Edits to a nanobody against a regulator of ribonuclease activity B domain-containing protein

The target is a regulator of ribonuclease activity B domain-containing protein from Pseudomonadota: MAILRNGIKHPTMLNESSVVNMNRDYSQFPDDASGDALWHMVQQGDDLSKIRDVEFIVAFPTENEALKFGEILLYNRQKILLCDNPESEAYPYEIAVTVTMSPNYQEITEYENLLLHHASELNGRNDGWACSTEQA

The starting nanobody, numbered sequentially like the target, is: QVQLVEYGGGSVQAGGYLRLSCVASGSLSSYRAMGWYRQAPGKERELVASIYSSGRTKYADSVKGRFTISRDNAKNTVYLQMNSLKPEDTAVYYCAARLKYGRSVLYWGQGTQVTVSS

Backbone model:
């Protein structure tokens, strides 16, 4: 698939001045991976109040453990996808969980903690989250 | 900000070898996947090789057995060792990366030219 480069012909966001040089509020954007990612999105002009699909990744050592985790999520009506990479190292089996939300630190980390609560009993771990960019 | 800078392109005779480097901003642990794409004139950009945070690698069929992707976490660098080069490998090679956290997009380097003469 031919993909145009991001920012093609967007001549340079001359607009550093249109993105206010904001001080980072560490209560909203704590100094960790999720806080950094959310802060970076805001610096790029993302409007975090806008609802979008956020995909969370939970990884497992074995397929059986991933499937059992998936069963728990399906019972609770979550959107999931199982992916595998059998030649991968310690955590080759992934469940991708999609949640529709306005991304913010509290809700993201609360959902990660919920996922980890179930995953840890199955030797799983959280392995990040991602979503689309939504402009103001 | 994600910044990816490629090094190591150039011209070489068929049967030769080159090693490409991609230096990434920040720690490689922040990336879900990194890899190399290439684009020959008039053709679509295609995946050459990728390496995932897990260490898993993938290769296009056309380069399997000849190219090796690897990484050096201390140098925030991903490598593509290209052996047994063929004229068909001539292309601009791009480093690409996907983050573990945040925006669900591929980030791209500026590209480096590889030319293989028969």

All structures and effects on binding come from computational prediction, not measurement.

The first candidate carries Arg32Glu in CDR1, where the arginine lies against target Ile57 and bonds to both the side chain and backbone of Asp127. Predicted recognition of the target is far poorer than in the starting design. No reliable pose emerges, plausibly because glutamate turns a salt bridge into repulsion.

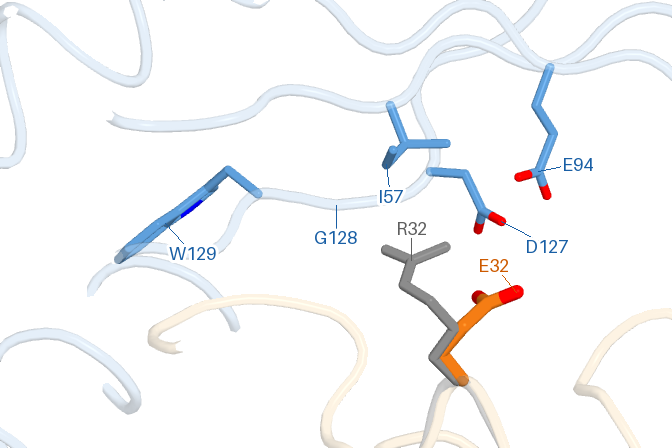
Arg32Glu overlaid on the earlier pose near target Ile57 and Asp127, with the old side chain gray, the new one orange and target residues blue. Throughout, dashed lines are the polar contacts of just the one model drawn; the text follows the consensus of the predictions, so the two can differ.

The next candidate combines Ala33Val in CDR1, Ser54Asn in CDR2 and Ser104Tyr in CDR3. Binder Ala33 has no steady contact, Ser54 grazes a target loop, and Ser104 pairs backbones with target Cys131. We would expect binding on par with the starting design's, and the edits are set aside. In a shifted pose, Val33 meets target Leu4, Asn54 reaches target Pro92 and Glu94, and Tyr104 hydrogen-bonds to target Glu55. Binder Arg103 loses its bond to target Gln44, which may offset these gains.

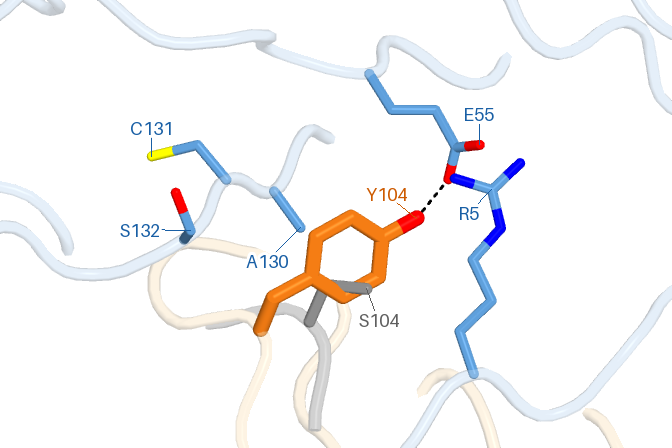
Ser104Tyr beside target Glu55, Ala130, Cys131 and Ser132.

Tyr31Phe, Gly102Ala and Leu106Glu come together. Of the original residues, only Gly102 in CDR3 steadily engages the target, through backbone hydrogen bonds with Trp129 and Cys131. Binding is assessed for this variant and predicted to be far weaker than the starting design's. The complex cannot be modelled with confidence. An added methyl group may crowd the paired backbones, although that edit is not isolated.

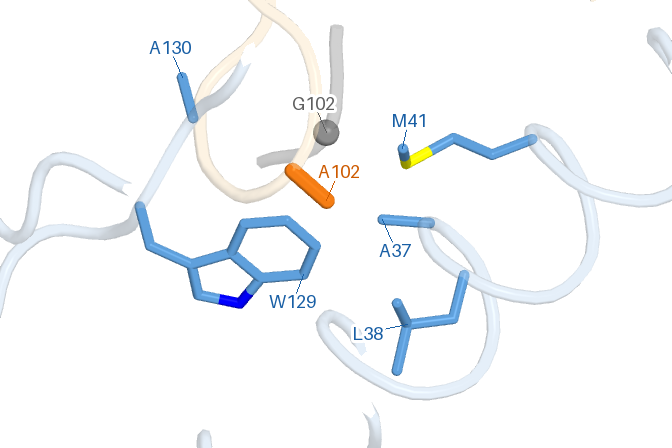
Gly102Ala overlaid on the earlier pose near target Ala37, Met41 and Trp129.

Another candidate joins Ala33Val and Ser104Tyr to Arg103Gly, removing a CDR3 side chain that touches target Met41 and bonds to Gln44. Modelled recognition improves, and this becomes the best design so far. Tyr104 keeps the backbone pairing, bonds to target Glu55 and lies along Ala130 to Ser132. The pose shifts, with Val33 meeting target Ile8 and framework Arg71 forming a salt bridge with target Glu89. Gly103 makes little contact but may let the loop settle around the tyrosine. All three edits are carried forward.

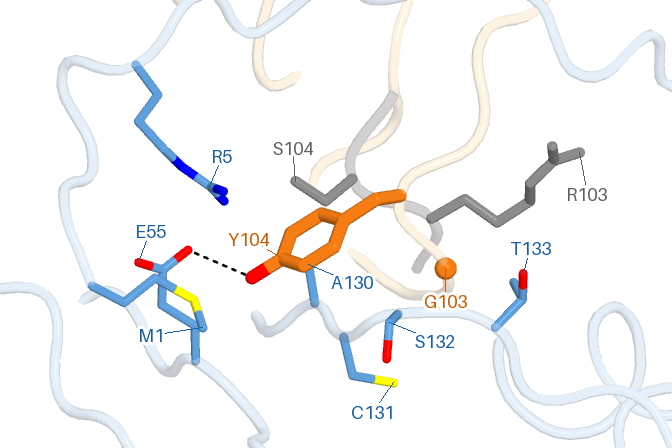
Ser104Tyr and Arg103Gly near target Glu55 and Ala130 to Thr133.

Gly102Met alone places a long side chain where the binder's backbone pairs with target Trp129 and Cys131. We would expect much weaker binding than with the best design so far. No dependable pose is found, suggesting that the pairing leaves no room for methionine.

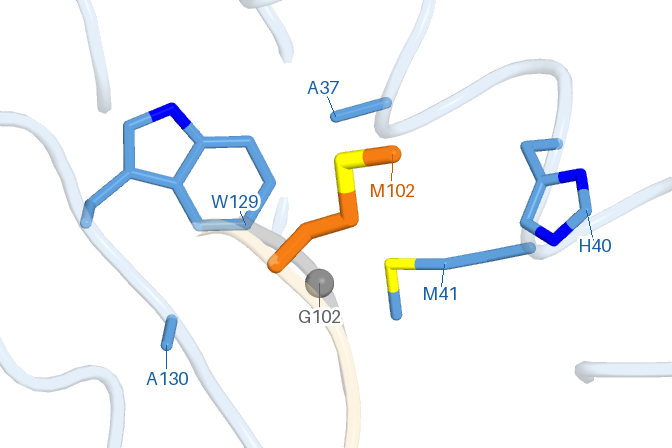
Gly102Met near target Ala37, His40, Met41 and Trp129.

Ser53His, Arg98Glu and Gly103Ile alter lightly engaged positions: Ser53 skims acidic target residues, Arg98 has no steady partner, and Gly103 brushes target Met41. This candidate's computed binding is far weaker than that of the best design so far. Its placement is uncertain, so contacts offer no explanation, though a stiffer CDR3 or added negative charge could contribute.

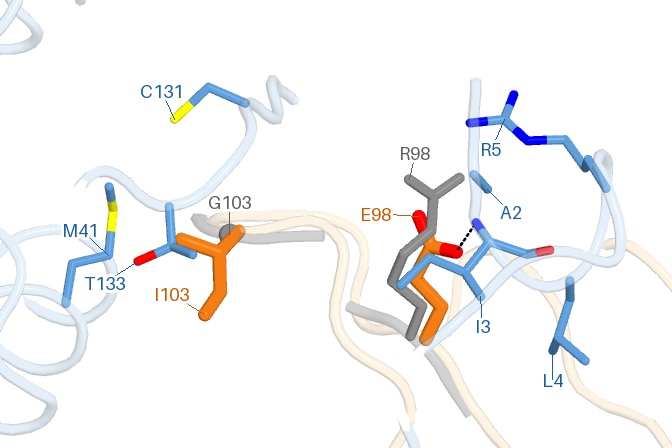
Gly103Ile and Arg98Glu near target Leu4, Met41 and Cys131.

Ser54Asn returns by itself, replacing a serine that only grazes target Asn85, Glu89, Pro92 and Glu94. Predicted recognition is greatly improved, and the edit joins the best design so far. Asn54 hydrogen-bonds to the backbones of target Leu81 and Pro92 and rests against Glu94, while binder Thr57 gains a bond to target Asp84 as the pose adjusts. The longer amide appears to bridge a gap that serine cannot. This design differs from the second candidate only by Arg103Gly, so the glycine also seems to help in this setting.

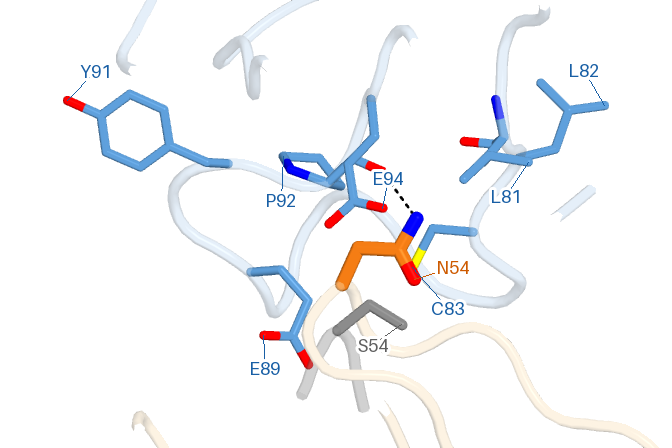
Ser54Asn among target Leu81, Pro92 and Glu94.

Ser53Glu, Tyr104Arg and Leu106Phe change a serine near target Asp127, the tyrosine bonded to target Glu55, and a leucine without steady contact. Binding is expected to be much weaker than that of the best design so far. Arg104 forms a salt bridge with target Glu55, but Glu53 sits close to the like-charged target Asp127, and binder Arg32 loses its hold on target Ile57 and Glu94. Repulsion in this acidic patch is a plausible cause.

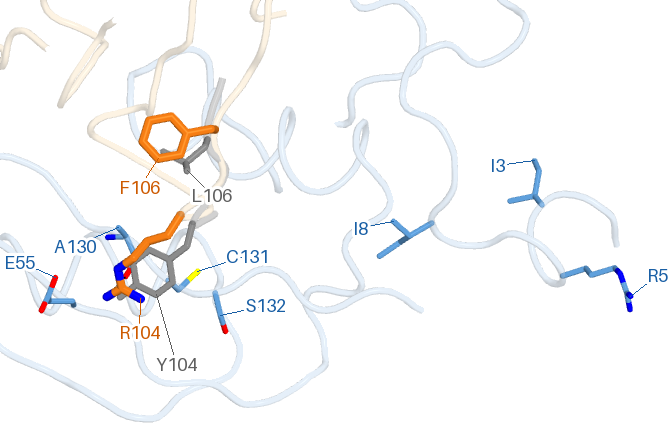
Tyr104Arg and Leu106Phe near target Ile8, Glu55 and Ala130.

The next candidate carries Tyr52Leu, Asn54Ser and Thr57Val in CDR2. Tyr52 has no steady partner, whereas Asn54 bonds to the target backbone and Thr57 to target Asp84. Its modelled binding falls far below that of the best design so far. Ser54 retains only a contact with target Pro92, and Val57 disengages. The lost hydrogen bonds probably outweigh a new salt bridge from binder Arg56 to target Asp84.

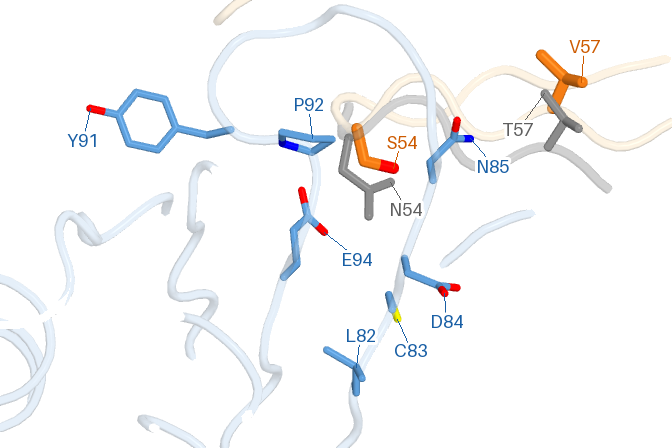
Asn54Ser and Thr57Val near target Asp84, Pro92 and Glu94.

Gly55Met enlarges a CDR2 residue that brushes target Cys83, Asp84 and Glu89. Predicted recognition is far poorer than in the best design so far. Methionine reaches target Glu87, but binder Asn54, Thr57 and Arg71 lose their respective links to target Leu81, Asp84 and Glu89. Accommodating the side chain seems to displace its neighbours.

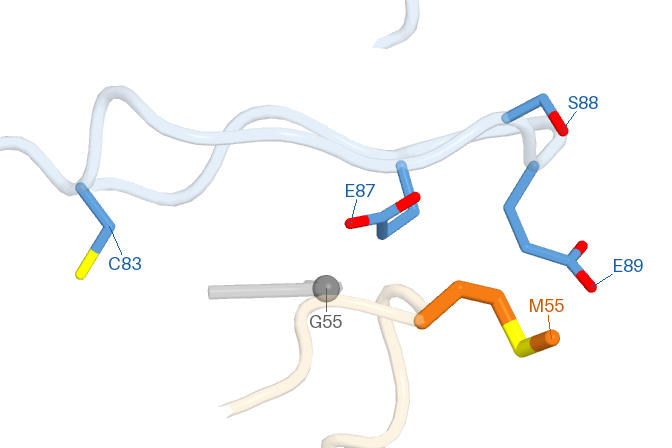
Gly55Met beside target Cys83, Glu87 and Glu89.

Arg32Lys, Tyr101Pro and Gly103Ile are tried together. Arg32 now pairs with target Glu94 and Asp127, Tyr101 in CDR3 rests on target Ala33, Gly128 and Trp129, and Gly103 touches little. We would expect far weaker binding than with the best design so far. No reliable pose results. Proline could distort the pairing segment, but the other edits may share responsibility.

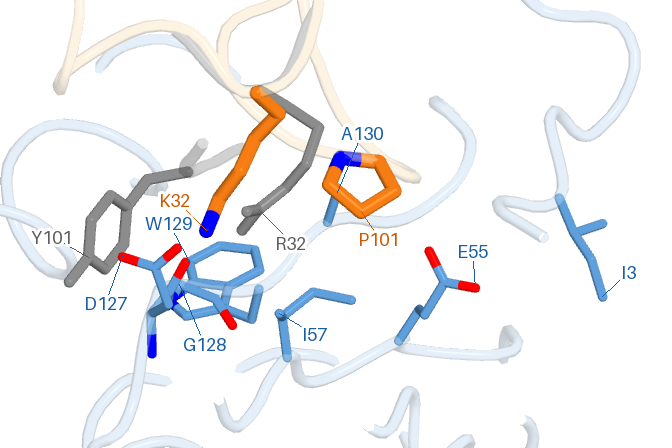
Arg32Lys and Tyr101Pro overlaid on the earlier pose near target Ile57, Asp127 and Trp129.

Arg98Tyr replaces a CDR3 arginine in only marginal contact with target Ala130. This variant's computed binding is much weaker than that of the best design so far, and its placement is uncertain. Direct contacts do not explain the loss; the arginine may support the loop's shape or complement the target's negative charge.

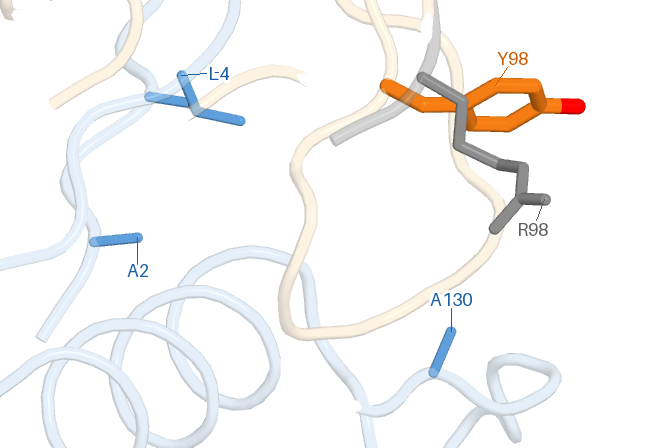
Arg98Tyr near target Ala2, Leu4 and Ala130.

Tyr101Glu exchanges the ring lying on target Ala33, Gly128 and Trp129 for a carboxylate. Modelled recognition is far poorer than in the best design so far. The binder finds no convincing pose, probably because it gives up aromatic packing and brings negative charge near target Glu112.

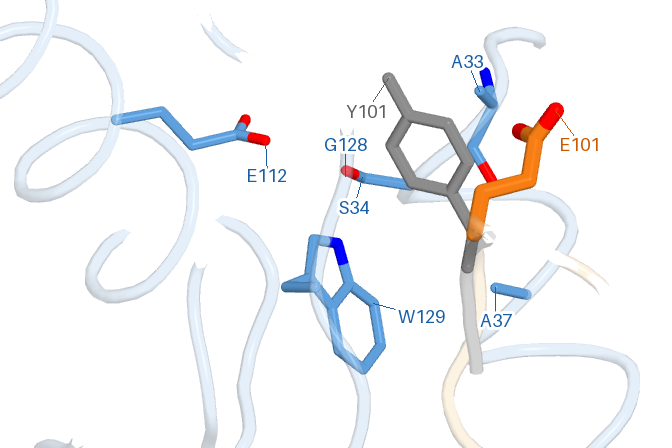
Tyr101Glu overlaid on the earlier pose near target Ala33, Glu112 and Trp129.

Tyr52Val, Asn54Lys and Gly55Thr revisit CDR2 positions of which only Asn54 grips the target, at Leu81, Pro92 and Glu94. Expected binding is much weaker than that of the best design so far. Lys54 makes no steady contact, and binder Thr57 and Arg71 lose bonds to target Asp84 and Glu89. Both removing the amide and filling the glycine position may unseat the loop.

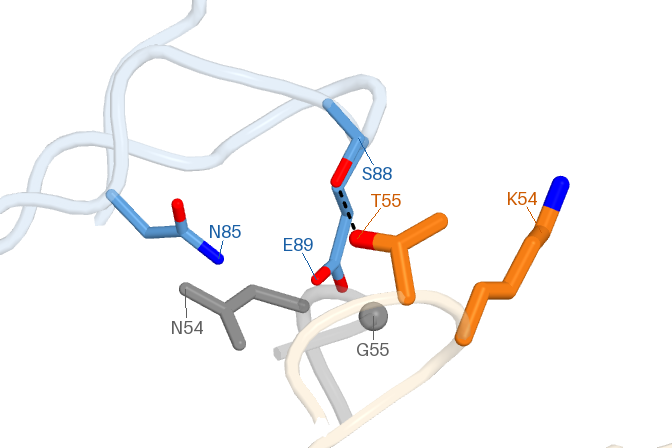
Asn54Lys and Gly55Thr near target Asn85, Ser88 and Glu89, with the old binder overlaid on the new pose.

Gly55Asp, Lys100Arg and Tyr101Arg alter the same glycine and packing tyrosine, along with a CDR3 lysine that pairs with target Asp127 and the backbone of Trp129. This candidate is predicted to bind far more weakly than the best design so far. Arg100 keeps both pairings and Arg101 adds a salt bridge with target Glu112, yet binder Arg32 and Asn54 lose their hydrogen bonds to the target backbone. The disturbance of CDR2 recalls the other replacements of Gly55, making Asp55 a suspect.

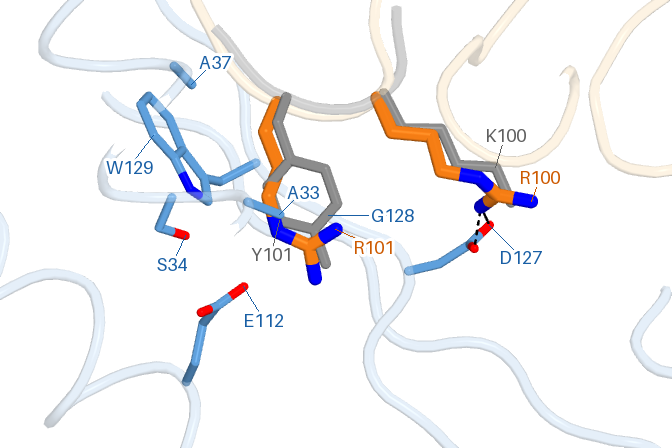
Tyr101Arg and Lys100Arg near target Glu112, Asp127 and Trp129.

Gly102Trp puts an indole on the residue paired with target Trp129 and Cys131. Predicted recognition is much poorer than in the best design so far. As with alanine and methionine, no trustworthy pose appears, consistent with a site that fits only glycine.

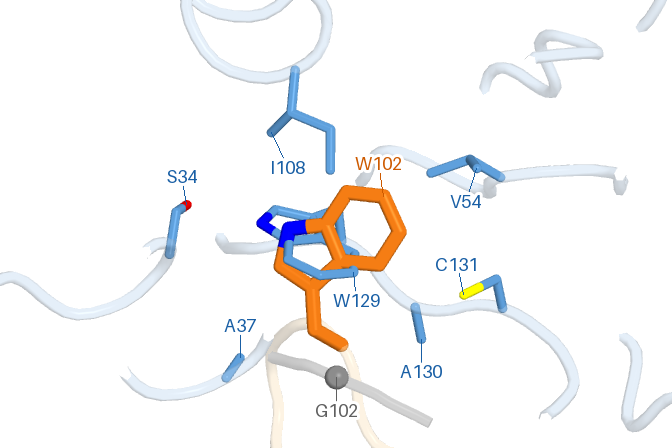
Gly102Trp overlaid on the earlier pose near target Ala37, Trp129 and Cys131.

Ser53Ala, Tyr101Asn and Tyr107Lys change the serine beside the acidic patch, the ring on target Trp129, and a CDR3 tyrosine bonded to target His40. We would expect far weaker binding than with the best design so far. The modelled complex is unreliable. Losing either tyrosine could matter, but their effects cannot be separated.

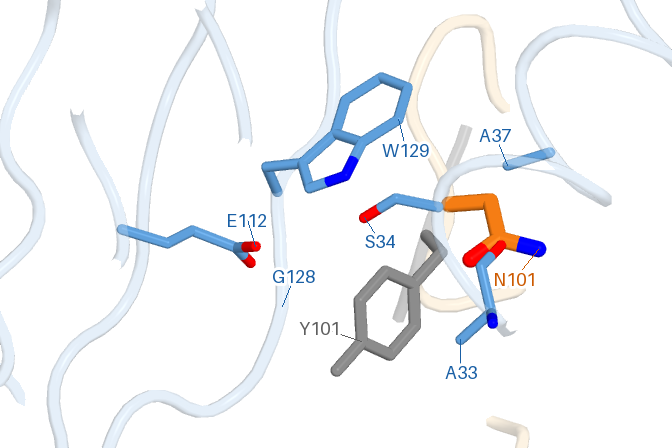
Tyr101Asn overlaid on the earlier pose near target Ala33, Gly128 and Trp129.

The best design overall carries Ala33Val, Ser54Asn, Arg103Gly and Ser104Tyr. It has a confidently modelled interface and far better predicted binding than the start. Its sequence is: QVQLVEYGGGSVQAGGYLRLSCVASGSLSSYRVMGWYRQAPGKERELVASIYSNGRTKYADSVKGRFTISRDNAKNTVYLQMNSLKPEDTAVYYCAARLKYGGYVLYWGQGTQVTVSS

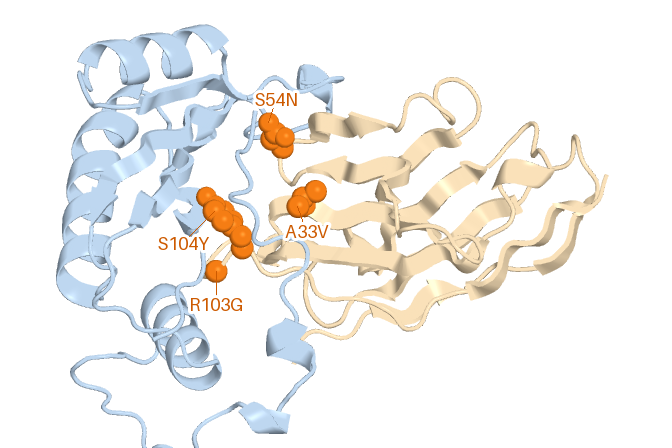
The final complex, with the target pale blue, the binder pale orange and side chains that differ from the start as orange spheres.

Against this target, the predictions favor a CDR3 whose backbone pairs with target Trp129 and Cys131 through binder positions 100, 102 and 104. They prefer glycine at 102 and 103, an aromatic ring at 101, and probably a tyrosine at 104 to reach target Glu55. Positive side chains at binder positions 32 and 100 complement target Asp127, with Arg32 also reaching target Glu94. On the CDR2 side, the favored arrangement has the Asn54 amide bonded to the target backbone, Thr57 to target Asp84, and framework Arg71 paired with target Glu89.

The predictions disfavor acidic residues at binder positions 32 and 101, and possibly 53, as well as side chains in place of Gly55 or Gly102 and replacement of Arg98. Candidates that gain a salt bridge while losing the hydrogen bonds of Asn54 consistently fare worse in these models.